User: The target is a DUF1858 domain-containing protein from an Elusimicrobiota bacterium.

Target sequence: MEEKIINPDWTLFEILEKYPQAENVLYSLGFAGVKNPVMKNTHARIMTLRKGCSHLGIEEKKVKEELEKAGFKISF

Starting nanobody, numbered sequentially: QVQLQESGGGLVQAGGSLRLSCVASGRSISDLIMVWFRQAPGKERKFVAAILDEDTRYAESVKGRFTISRDNAKNTVHLQMNSLKPEDTAVYYCHSIIIRTLDDYWGKGTQVTVSS

Modelled complex:
Amino acid sequence: MEEKIINPDWTLFEILEKYPQAENVLYSLGFAGVKNPVMKNTHARIMTLRKGCSHLGIEEKKVKEELEKAGFKISF
Amino acid sequence: QVQLQESGGGLVQAGGSLRLSCVASGRSISDLIMVWFRQAPGKERKFVAAILDEDTRYAESVKGRFTISRDNAKNTVHLQMNSLKPEDTAVYYCHSIIIRTLDDYWGKGTQVTVSS
Repeated sequence: MEEKIINPDWTLFEILEKYPQAENVLYSLGFAGVKNPVMKNTHARIMTLRKGCSHLGIEEKKVKEELEKAGFKISF
Repeated sequence: QVQLQESGGGLVQAGGSLRLSCVASGRSISDLIMVWFRQAPGKERKFVAAILDEDTRYAESVKGRFTISRDNAKNTVHLQMNSLKPEDTAVYYCHSIIIRTLDDYWGKGTQVTVSS
């Protein structure tokens, strides 16, 4: 079984290209742009998961917890 | 809230260069993702380049030819366009996104025409 590893320095776009199933988790964490078609092609193409946490004030611990509940592995 | 004004467009021969500028007002560009889009006649608006902090991203069709940069002191973003081709002909739009709210703003566009 292959682990679903997310690199926090990938852009949101790259994460969703590899793991489309992460969309709802990222949205619920506060990454609202992942469901906006315009933002998917702008914001998500330059915003990394790590930068998003910093800029949006989203705790990395919470992101890790929720992604791991959804079956992903991530190390900040 | 955020107003964007593009400048620097014009007519240029293939192989030439142009430098576009986008001046933002109402908010510091350090709080914004700044993006260039372009729209050729009859086509949809397409991503060209984006800048956030020190990070830049480019559409594949412009990599190596276009450079996005920012001048925080002048609250301005630039698009240096080198080795221009007729297929680069479009209206170029500046686009900003407030990072925390995702509110977005568009400039009115500047025409770039590349003749063969």

Advisor: All structures and binding effects described here come from predictions rather than measurements.

User: What does I33N + L102Q do to the nanobody in the first step?

Advisor: Ile33 in CDR1 rests against target His43 and Ile46, and Leu102 in CDR3 against target Ala32 and His43. The pair is predicted to weaken binding, so the starting design remains the baseline. No reliable bound structure emerges. Polar amides probably suit these spots less well than hydrocarbon side chains, though either replacement could be responsible.

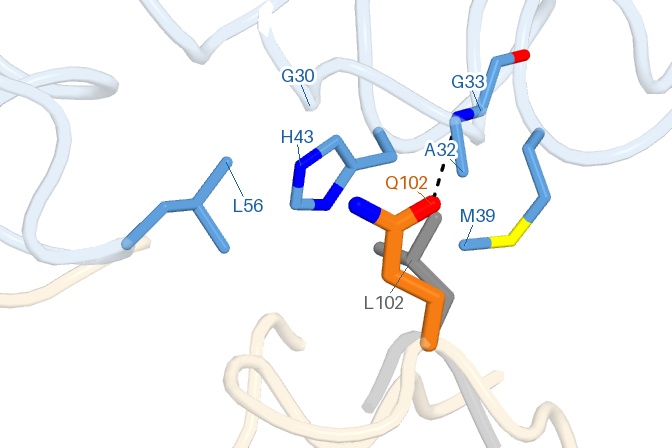
L102Q near target Ala32, Met39 and His43, with the old side chain gray, the new one orange and target residues blue. Throughout, dashed lines are the polar contacts of just the one model drawn; some don't hold up in repeat predictions, and the text doesn't count them.

User: What about V35I + L52F?

Advisor: Val35 in CDR1 touches target Thr42. Leu52 in CDR2 meets target Ile46, Met47 and Lys51, with a backbone hydrogen bond to that lysine. Predicted affinity is essentially unchanged, and the baseline stays. Ile35 still touches Thr42, while Phe52 trades target Lys51 for His55, which binder Ile99 no longer reaches. Gains and losses may cancel.

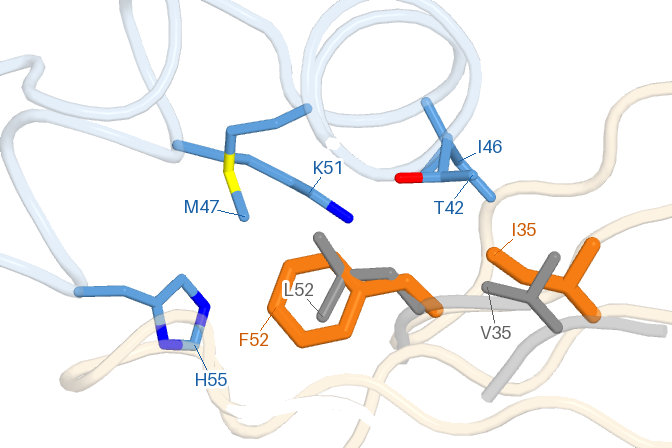
V35I + L52F with target Thr42, Ile46, Met47, Lys51 and His55.

User: And L102I alone?

Advisor: Leu102 lies against target Ala32 and His43. Its isomer is predicted to be tolerated, without a gain, and is not adopted. Ile102 keeps Ala32 and exchanges His43 for target Gly33 and Met39, suggesting that this patch accepts more than one hydrophobic shape.

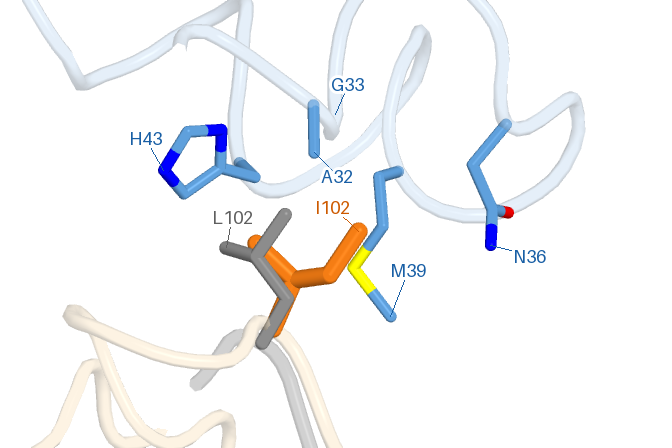
L102I beside target Ala32, Gly33, Met39 and His43.

User: How does D53H + R57K fare in CDR2?

Advisor: Asp53 forms a salt bridge with target Lys51 and a hydrogen bond to target His55. Arg57 hydrogen-bonds to the backbone of target Arg45 and leans on Ile46. Predicted affinity decreases, so neither replacement is kept. The new arrangement is uncertain, but histidine lacks the negative charge and lysine offers fewer hydrogen-bonding options than arginine. Either could matter.

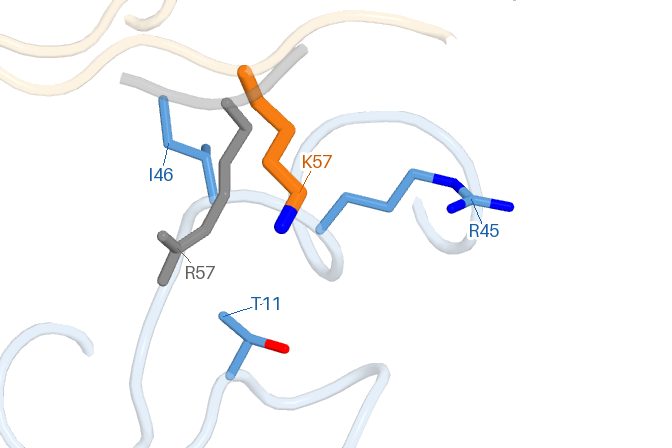
R57K with target Thr11, Arg45 and Ile46.

User: What happens with L52G?

Advisor: Leu52 covers target Ile46, Met47 and Lys51. Removing its side chain is predicted to be damaging, and leucine stays. There is no dependable model of the new contacts, but glycine probably gives up hydrophobic packing and loosens the loop.

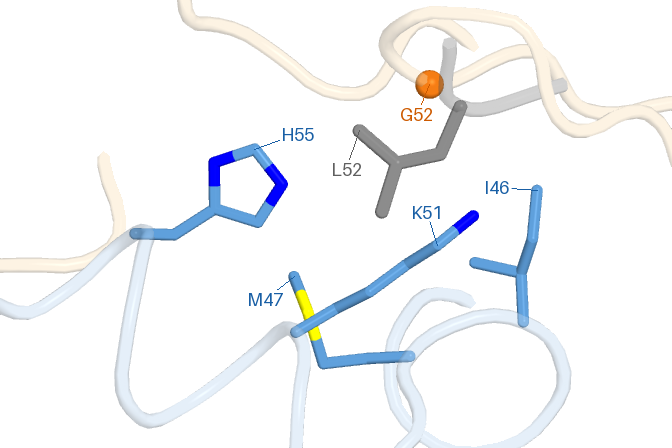
L52G beside target Ile46, Met47, Lys51 and His55.

User: What does V35R + D53E do?

Advisor: Val35 sits against target Thr42, while Asp53 engages target Lys51 and His55. Predicted affinity decreases sharply, leaving the baseline as it is. The complex cannot be placed with confidence. Glutamate preserves the charge at 53, so a long, charged arginine in valine's small space is the likelier culprit, although this step does not separate them.

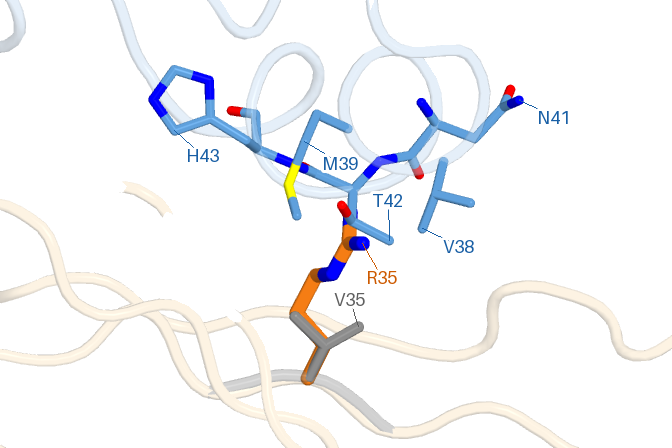
V35R laid onto the earlier design's pose, near target Val38, Met39, Asn41, Thr42 and His43.

User: How about I97T + L102F in CDR3?

Advisor: Ile97 contacts target Met39 and His43, and Leu102 contacts target Ala32 and His43. This combination is predicted to strengthen binding and becomes the baseline. Thr97 retains only Met39, but Phe102 spans target Ala32, Gly33, Met39 and His43. Elsewhere, binder Phe37, Asp55 and Arg57 gain packing with target Asn41, Lys51 and Thr11, respectively. The ring plausibly helps by covering what leucine and isoleucine each cover in part, though Thr97 may contribute too.

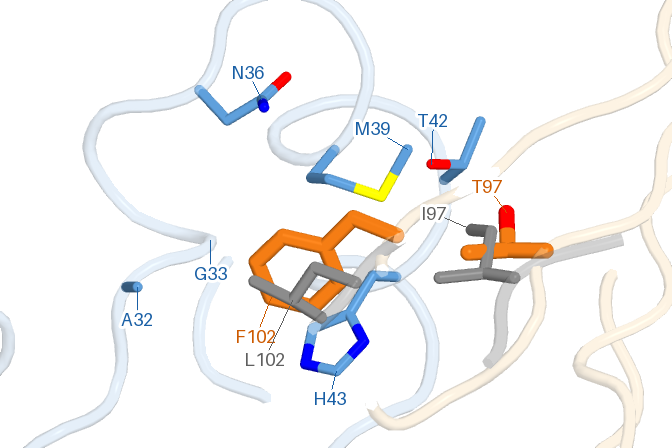
I97T + L102F with target Ala32, Gly33, Met39 and His43.

User: What comes of V35I + T56V?

Advisor: Val35 meets target Thr42, and Thr56 in CDR2 only grazes target Ile46. Predicted affinity increases, and both replacements enter the baseline. The new residues have the same partners as the old, so the contacts do not explain the gain. Isoleucine might simply fit more snugly against Thr42.

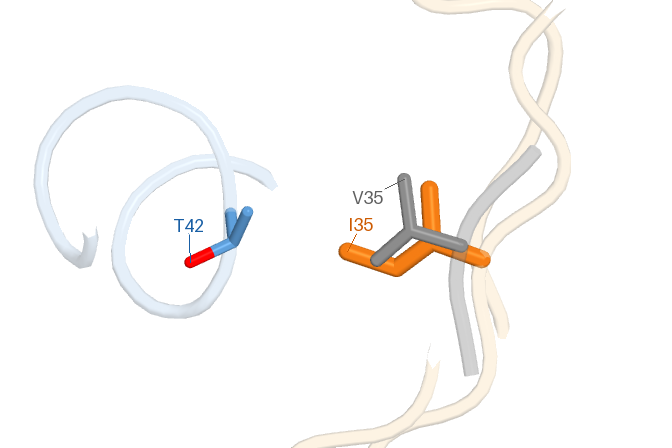
V35I beside target Thr42.

User: And D53G + R57E?

Advisor: Asp53 pairs with target Lys51 and His55. In this baseline, Arg57 forms a salt bridge with target Glu14, hydrogen-bonds to the backbone of target Asp9, and lies along target Thr11 and Ile46. The step is predicted to weaken binding greatly and is discarded. No trustworthy pose results. Charge is a likely cause: glycine removes a partner of Lys51, while Glu57 would bring an acid toward Glu14.

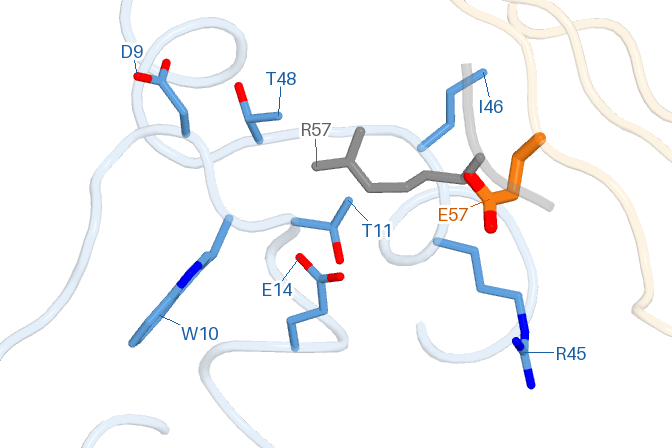
R57E among target Asp9, Thr11, Glu14 and Ile46.

User: What is the effect of A50S + D55E?

Advisor: In CDR2, Ala50 presses against target Ile46, while Asp55 brushes target Ile46, Thr48 and Lys51. The pair is predicted to be severely damaging, so the baseline holds. With no reliable structure, the size of the loss is unexplained. A hydroxyl may be unwelcome against Ile46, or the longer acid may fit poorly.

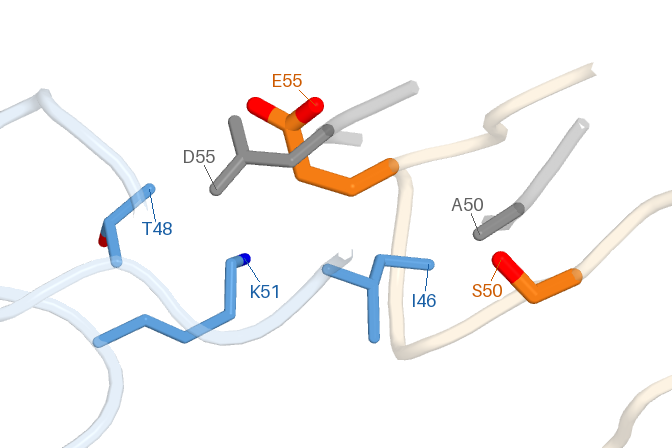
A50S + D55E with target Ile46, Thr48 and Lys51.

User: What about A50F + D55A at the same positions?

Advisor: Again, Ala50 starts against target Ile46, with Asp55 making only light contacts nearby. Predicted affinity decreases steeply, and neither replacement is carried forward. The bound geometry is unclear. Phenylalanine could crowd a space suited to a methyl group, but losing the acid may also cost something.

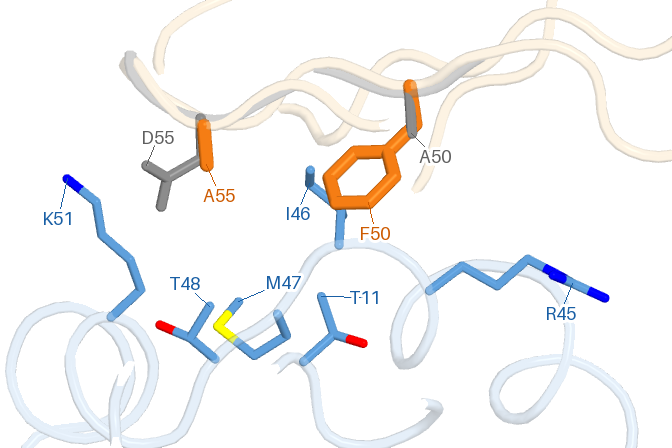
A50F + D55A laid onto the earlier design's pose, near target Arg45, Ile46, Thr48 and Lys51.

User: How does R57V + F102L turn out?

Advisor: Arg57 reaches target Asp9, Thr11, Glu14 and Ile46, and Phe102 covers target Ala32, Gly33, Met39 and His43. These replacements are predicted to weaken binding substantially, so both are dropped. Val57 keeps just Ile46, and Leu102 just Ala32 and His43. The lost salt bridge, hydrogen bond and packing probably account for this, in unknown shares.

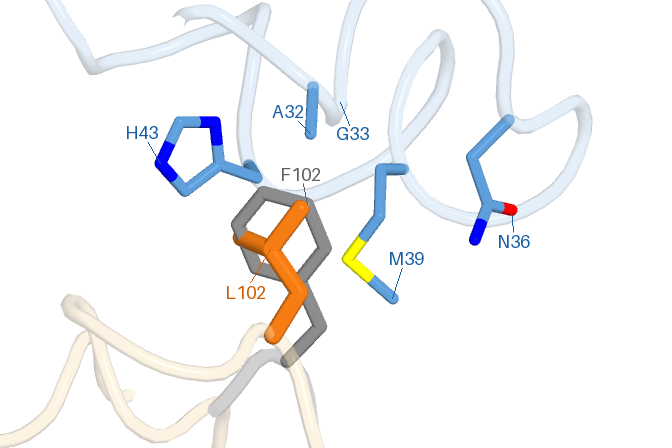
F102L beside target Ala32, Gly33, Met39 and His43.

User: What does D53E do by itself?

Advisor: Asp53 has its salt bridge to target Lys51 and hydrogen bond to target His55. Glutamate is predicted to be advantageous and joins the baseline. It preserves both interactions and also packs against Lys51, probably thanks to its extra methylene. This points further toward arginine as the problem in V35R + D53E, although the baseline differs.

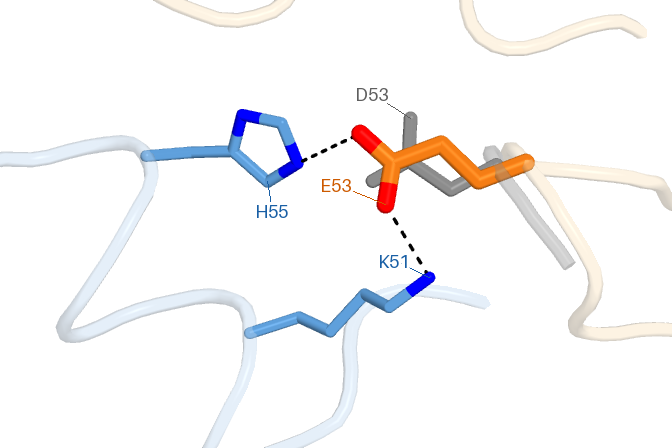
D53E with target Lys51 and His55.

User: And L52H + R100L?

Advisor: Leu52 rests on target Ile46 and Met47, while Arg100 in CDR3 hydrogen-bonds to the backbone of target His55. Predicted affinity decreases, and the baseline stands. His52 keeps Ile46, loses Met47, touches His55 and hydrogen-bonds to target Lys51. Leu100 merely skims target His55 and Leu56. Binder Asp55 and Ile99 gain some packing, but binder Glu54 loses its salt bridge to Lys51, and binder Asp104 leaves target Met39. The new contacts apparently fail to repay the losses.

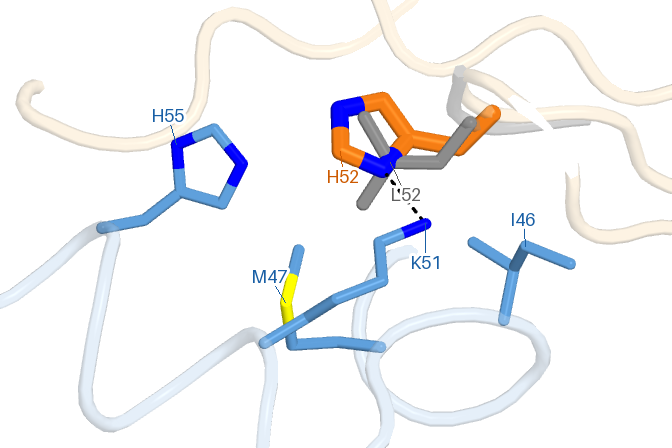
L52H among target Ile46, Met47, Lys51 and His55.

User: What follows from E53G?

Advisor: Glu53 holds target Lys51 by charge and packing, and hydrogen-bonds to target His55. Glycine is predicted to be highly damaging, so glutamate stays. Gly53 makes no consistent target contact, and the salt bridge from binder Glu54 to Lys51 also disappears. The acid at 53 may therefore both anchor the loop and position its neighbor.

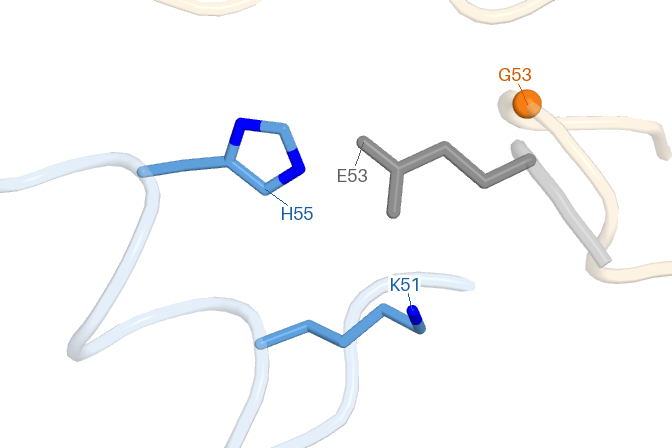
E53G beside target Lys51 and His55.

User: What about the reversal V56T?

Advisor: Val56 has only a glancing contact with target Ile46. Predicted affinity stays about level, and the baseline keeps valine. Thr56 is equally peripheral. This suggests that Ile35 supplies the gain in V35I + T56V, with its benefit perhaps masked alongside L52F or dependent on the baseline.

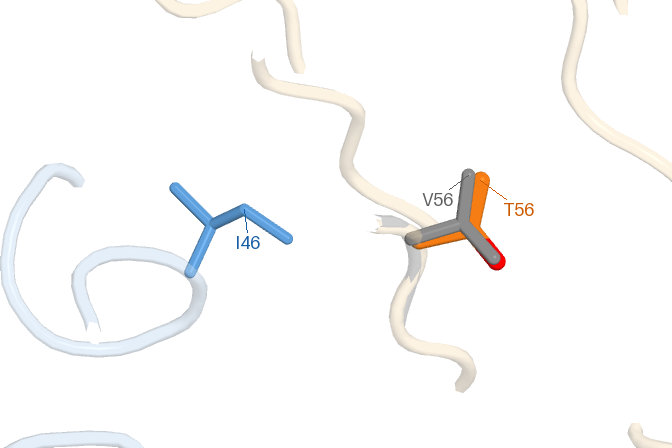
V56T next to target Ile46.

User: How does A50V fare?

Advisor: Ala50 sets its methyl group against target Ile46. Valine is predicted to weaken binding and is not kept. It touches target Arg45 as well as Ile46, and binder Asp55 gains packing with target Ile46 and Lys51, but binder Leu52 loses target Met47. The added bulk may shift CDR2 out of its preferred fit.

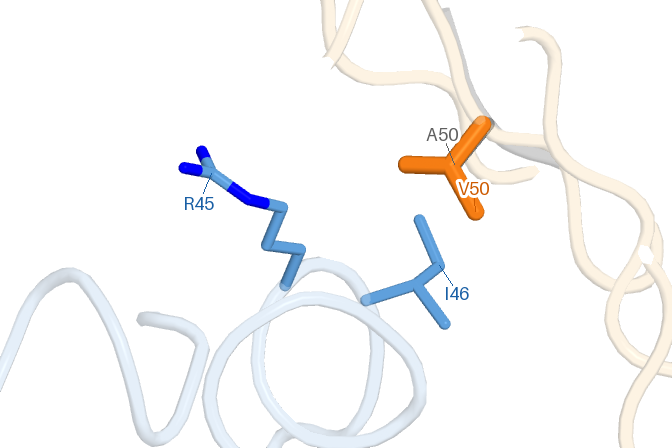
A50V with target Arg45 and Ile46.

User: Which design is best overall?

Advisor: It carries V35I + D53E + T56V + I97T + L102F. Its interface is modelled with confidence, and predicted affinity increases greatly over the start.

Its sequence: QVQLQESGGGLVQAGGSLRLSCVASGRSISDLIMIWFRQAPGKERKFVAAILEEDVRYAESVKGRFTISRDNAKNTVHLQMNSLKPEDTAVYYCHSTIIRTFDDYWGKGTQVTVSS

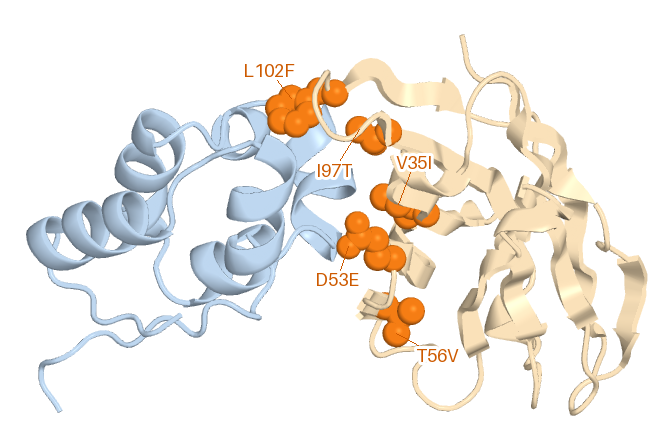
The final complex, with the target pale blue, the binder pale orange and side chains that differ from the start as orange spheres.

User: What does this target want from a binder?

Advisor: The predictions favor close hydrophobic packing flanked by complementary charges. Binder Ile33, Ile35, Ala50 and Leu52 cover target Thr42, His43, Ile46 and Met47, supported by framework Phe37 and Phe47. Position 50 appears to need a small, nonpolar side chain and 52 a larger hydrophobic one. Aromatic Phe102 spans target Ala32, Gly33, Met39 and His43, although its benefit is never isolated.

The clearest polar preference is an acid at binder 53, with glutamate favored, facing target Lys51 and His55. Paired replacements also support keeping binder Arg57 opposite target Glu14 and the Asp9 backbone, whereas binder 56 accepts valine or threonine.

The predictions argue against glycine at 52 or 53 and extra bulk at 50. Less directly, they disfavor arginine at 35, an acid at 57, and polar replacements at 33, 50, 52 or 102.